The target is a bacterial orphan protein.

Target sequence: MVSKPNQIQTTSQYGLGDPDARFCVYVANRPPMLEYQALAQIQPLCRGEIALINQACGNGWRKVFNVYAKLLFALPQTPLFTFHQHAASWQDYRDSRLLQNGSDTALLFSAPQLEPVTDRIHIIAGRTFAKALLEQGLAAQLQWLTAEFAIDKRQRLLVCPYFDYRQLNNEKIDYLVSLIRQLETF

Starting binder: MIDLSPEEFARRRREIAELTDIARRSFIRGPQTLSIPEVIERAREKLRAYRERYPDAPFAQFLLKAYAEDYGGTPLGEAIEALREELR

Every structure and outcome here comes from computational prediction rather than an assay.

The first mutant combines I2->A and D70->N. Binder I2 lies against target M33 and A56, with backbone hydrogen bonds to P32 and L34, while D70, in the binder's third helix, forms salt bridges with target R62 and R94. The variant is predicted to leave the binder far less able to bind, and no reliable complex emerges. Neutralizing a carboxylate held by arginines could be costly, but so could trimming I2.

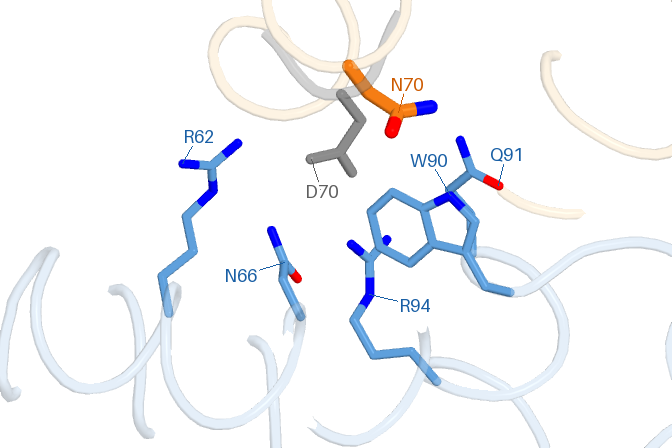
D70->N overlaid on the earlier pose near target R62, N66 and R94, with the old side chain gray, the new one orange and target residues blue. Only one of the repeated predictions is pictured each time, with dashes for its possible hydrogen bonds; some don't hold up in repeat predictions, and the text doesn't count them.

R12->Y changes a residue in the binder's first helix that only grazes target L52. This variant is predicted to bind less avidly than the running best, still the starting design. Tyrosine grazes L52 too, so the contacts do not explain the loss.

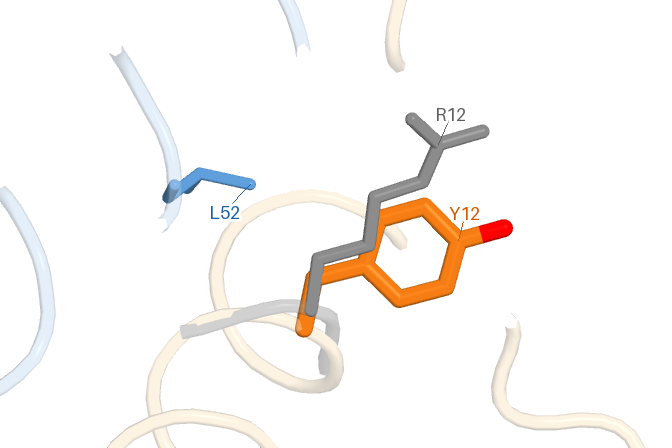
R12->Y beside target L52.

I16->A and I28->G shrink side chains in the first helix. I16 rests on target G48, A51 and L52, and I28 on Q91 and D92. Built from the running best, this variant is predicted to be much the stronger binder, and both mutations are carried forward. A16 keeps the G48 contact, and the G28 backbone hydrogen-bonds to target S89. Binder F9 now reaches target E49, and binder R24 settles against D92 and S96. Less bulk may let the helix seat more closely, though neither mutation can be credited alone.

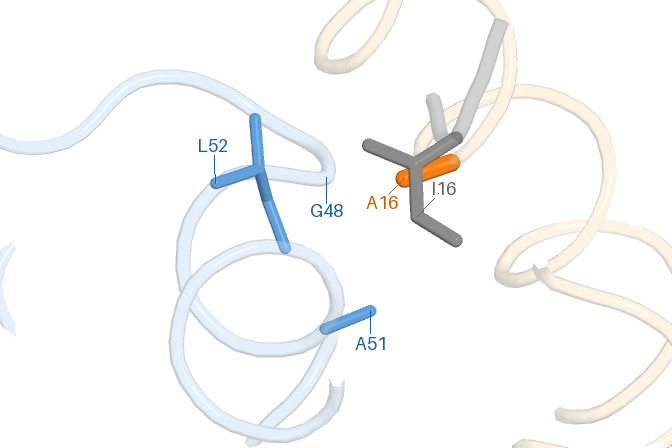
I16->A with target G48, A51 and L52.

Next come I2->R and P31->L, both in binder loops. I2 still lies along target P32 to L34, whereas P31 has no lasting contact. The pair likely disfavors formation of the modelled complex. Neither new residue holds on to the target, and binder M1 trades target M33 and Q37 for A56. Arginine probably suits this largely nonpolar patch poorly, although losing the proline could also matter.

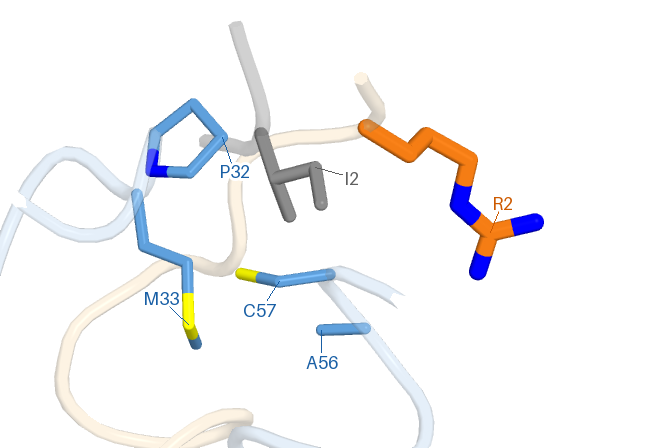
I2->R near target P32, M33, A56 and C57.

F9->L replaces a ring in the first helix that nestles among target M33, E35, Y36, E49 and L52. Predicted binding strength seems far lower than for the running best. Leucine makes no persistent contact, and binder R12 slips off target L52. Hydrophobicity alone is apparently not enough, and the site seems to need the reach and flat face of the ring.

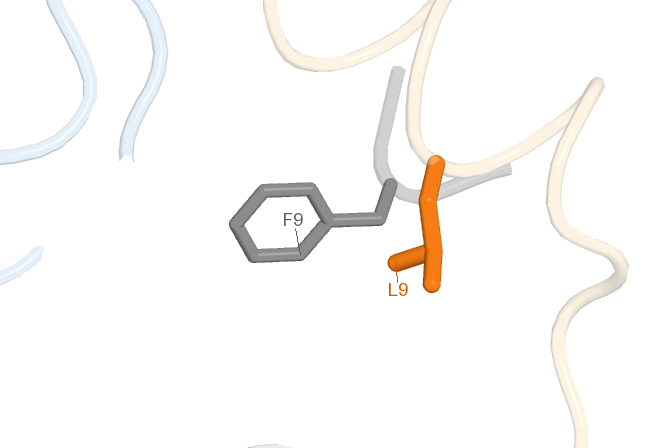
F9->L with the old binder overlaid on the new pose and no target residue close enough to draw.

A17->E is paired with G28->K. Binder A17 sits against target R47 and hydrogen-bonds to it through the backbone, and G28 has its backbone bond to S89. The variant is expected to be far less able to bind, and it cannot be placed on the target with confidence. Glutamate near an arginine and lysine near target D92 sound complementary, but there may be no room for one or both long side chains.

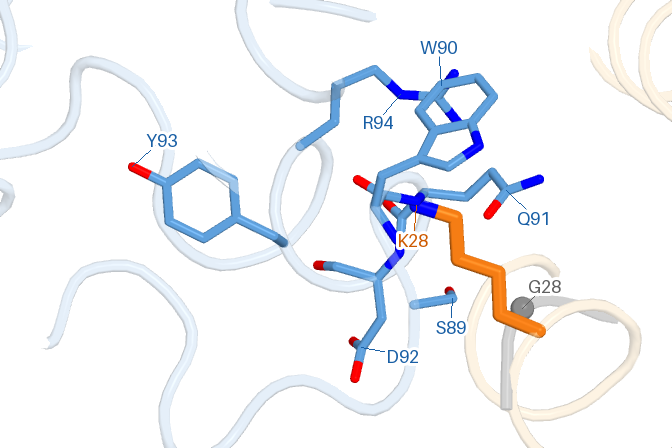
G28->K overlaid on the earlier pose beside target S89 to R94.

F62->N and Y67->A remove aromatics from the third helix. F62 leans on target N54 and Q55, and Y67 hydrogen-bonds to R94 and D95. The variant is expected to bind far less avidly than the running best. Neither replacement stays in touch with the target. Binder P58 also leaves Q55 and R24 leaves S96, while R13 and A16 pick up target G48 and A51, respectively. The shorter side chains presumably cannot span the gap from this helix.

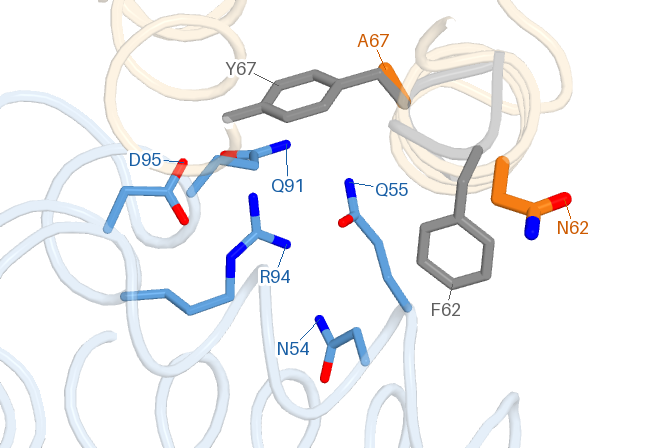
F62->N and Y67->A with target N54, Q55, R94 and D95.

F62->A takes away the ring on target N54 and Q55 while keeping Y67. Set against the running best, it is predicted to be the weaker binder. Alanine no longer reaches the target, which suggests that the ring provides useful packing even on polar residues. The drop is smaller than in the previous mutant, whose extra cost could come from losing Y67 or from asparagine at 62.

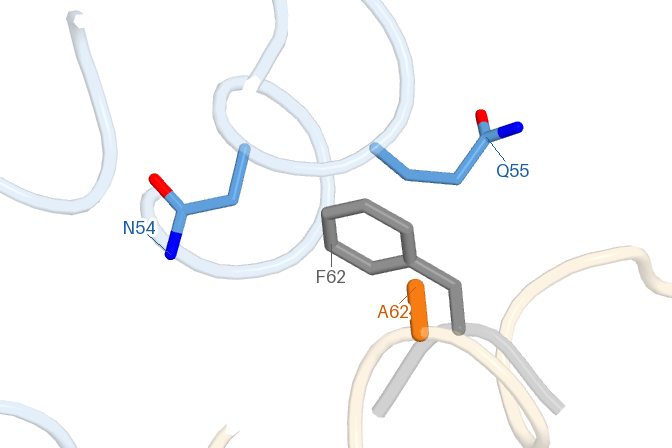
F62->A opposite target N54 and Q55.

R13->H comes with A66->L. Binder R13 lies along target C46 and E49, and A66, in the third helix, touches target R62. Together they are predicted to disfavor complex formation strongly, and no dependable pose is found. Histidine lacks arginine's length and steady positive charge beside E49, and leucine might crowd R62, so either could be responsible.

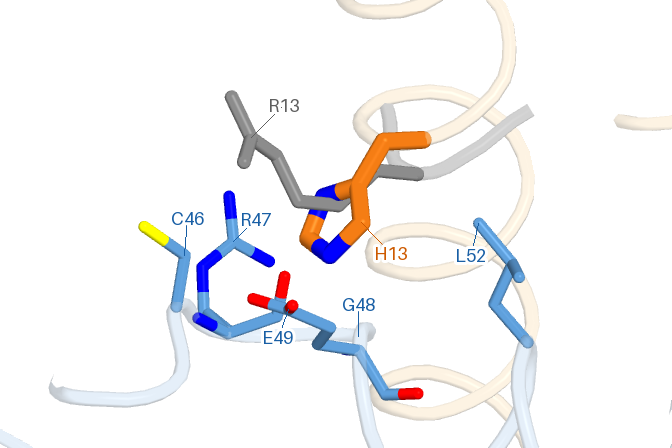
R13->H overlaid on the earlier pose near target C46, E49 and L52.

A17->H and G28->W put rings where the binder meets target R47 and S89. Modelled binding strength seems far lower than for the running best. Neither ring finds a stable contact. Binder F9 also loses target E49, R13 loses C46, and D70 loses W90. Such scattered losses suggest that bulk pushes the binder out of its seat, consistent with the glutamate and lysine pair, though again the positions change together.

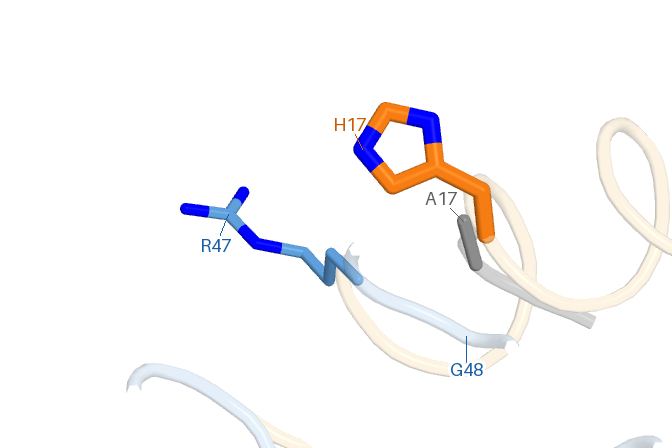
A17->H beside target R47 and G48.

F59->E and Y71->K introduce charges into the third helix, where F59 covers target L52 and Q55 and Y71 hydrogen-bonds to Q91. The variant is predicted to leave the binder much less able to bind, with no credible arrangement of the complex. A carboxylate is a poor partner for leucine, and lysine lacks tyrosine's broad face, but their shares of the loss are unknown.

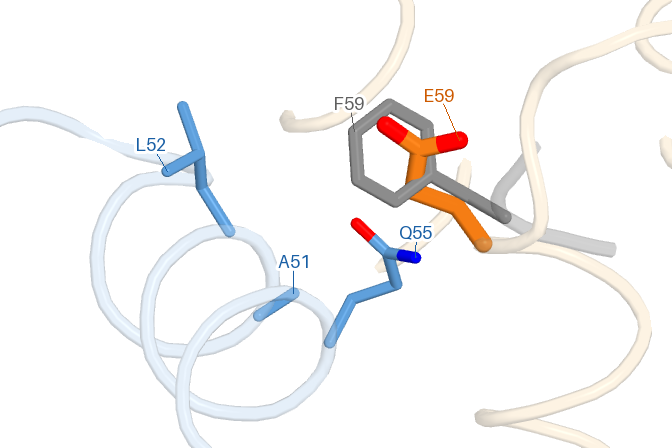
F59->E overlaid on the earlier pose near target A51, L52 and Q55.

A16->E alters the binder methyl group that rests on target G48. The variant is expected to bind far less avidly than the running best, and the prediction settles on no trustworthy pose. Glutamate would probably bury a charge against the target backbone, close to acidic E49. Since the starting design accommodates isoleucine here, charge may matter at least as much as size.

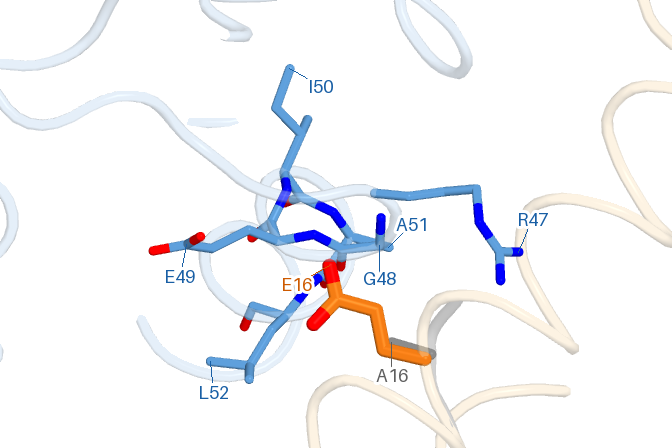
A16->E overlaid on the earlier pose against target R47 to L52.

F9->M and R13->F change neighbors on one face of the first helix, F9 in its site around target M33 and Y36, and R13 on C46 and E49. This variant is predicted to be much the weaker binder, and its placement is uncertain. Methionine, like leucine, lacks the ring at 9, and phenylalanine at 13 offers E49 no complementary charge. Either or both could account for the result.

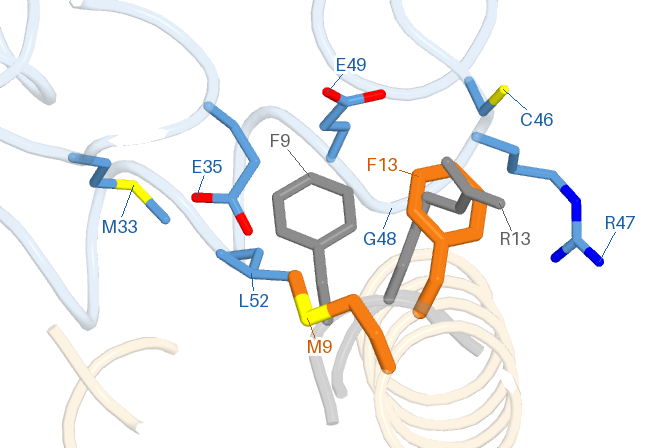
F9->M and R13->F overlaid on the earlier pose near target M33, E35, C46 and E49.

R12->Y now appears in the background carrying A16 and G28, where binder R12 rests properly on target L52. It is expected to disfavor complex formation heavily, more than it did in the starting design, and yields no convincing pose. A closer-seated helix might have less room for a rigid ring than for a flexible arginine.

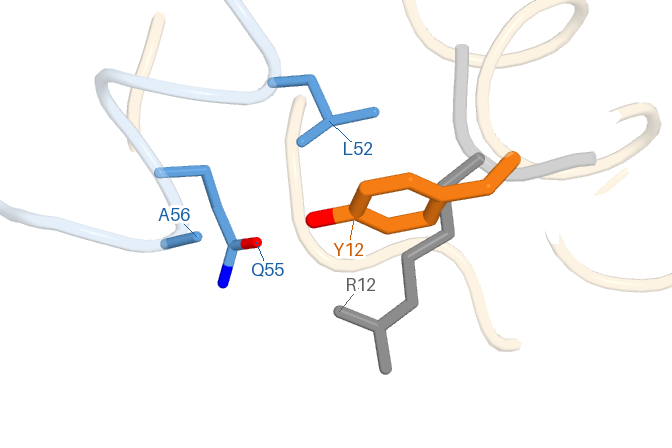
R12->Y overlaid on the earlier pose near target L52, Q55 and A56.

G30->T changes a glycine in the loop after the binder's first helix, which just brushes target A88. Predicted binding strength seems higher than for the running best, and the mutation is kept. Threonine has no regular contact of its own, but neighboring binder R29 now lies against target D92 and forms a salt bridge with it. The branched side chain may restrain the loop in a shape that presents R29.

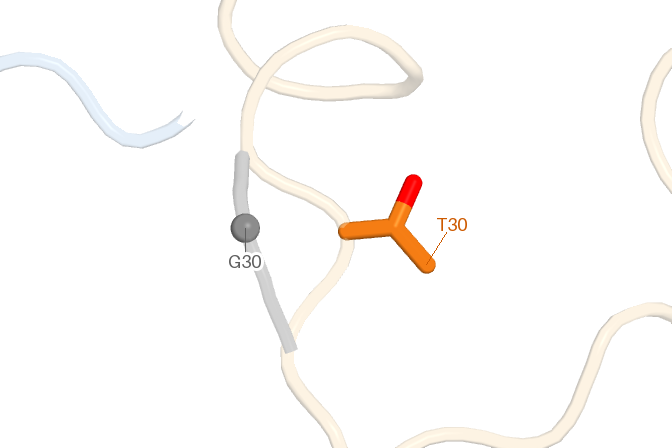
G30->T with the old binder overlaid on the new pose and no target residue near enough to draw.

R13->N shortens and neutralizes the binder side chain along target C46 and E49. The variant is predicted to be far less able to bind than the T30 design, and no well-defined complex results. Because this mutation stands alone, it points to arginine's length, charge or both as important, in keeping with the histidine and phenylalanine mutants.

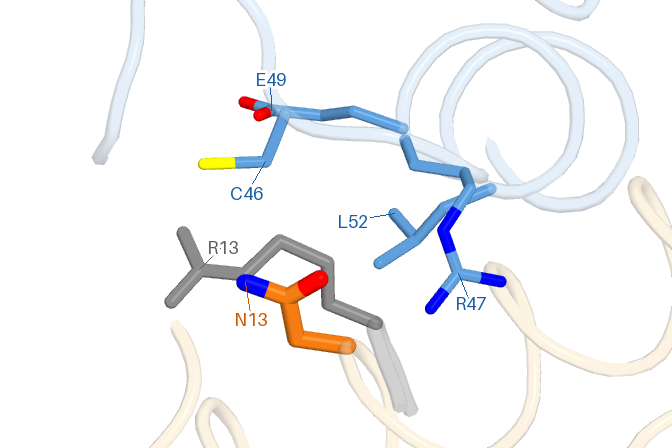
R13->N overlaid on the earlier pose near target C46, R47, E49 and L52.

The best design overall carries I16->A, I28->G and G30->T. It has a confidently modelled interface and is predicted to bind far better than the starting design.

Final binder: MIDLSPEEFARRRREAAELTDIARRSFGRTPQTLSIPEVIERAREKLRAYRERYPDAPFAQFLLKAYAEDYGGTPLGEAIEALREELR

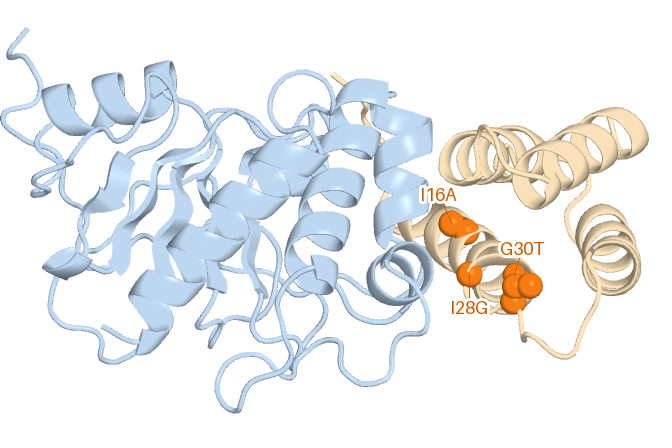
The final complex, with the target pale blue, the binder pale orange and side chains that differ from the start as orange spheres.

Along the binder's first helix, the predictions favor phenylalanine at 9 against target M33 and Y36, arginine at 12 over L52, and arginine at 13 beside E49. They favor small residues at 16, 17 and 28, where the helix approaches target G48, R47 and S89, although 17 and 28 change only in pairs. Threonine at 30 appears to help R29 join R24 in pairing with target D92.

In the third helix, they favor the ring at 62 on target N54 and Q55. With less certainty, since the evidence comes from double mutants, they also favor aromatics at 59, 67 and 71, alanine at 66, aspartate at 70 between target R62 and R94, and, near the binder's N-terminus, isoleucine at 2 on target M33. The changes they disfavor are charge at 16, added bulk where the backbones come close, and loss of the interface rings or of R13.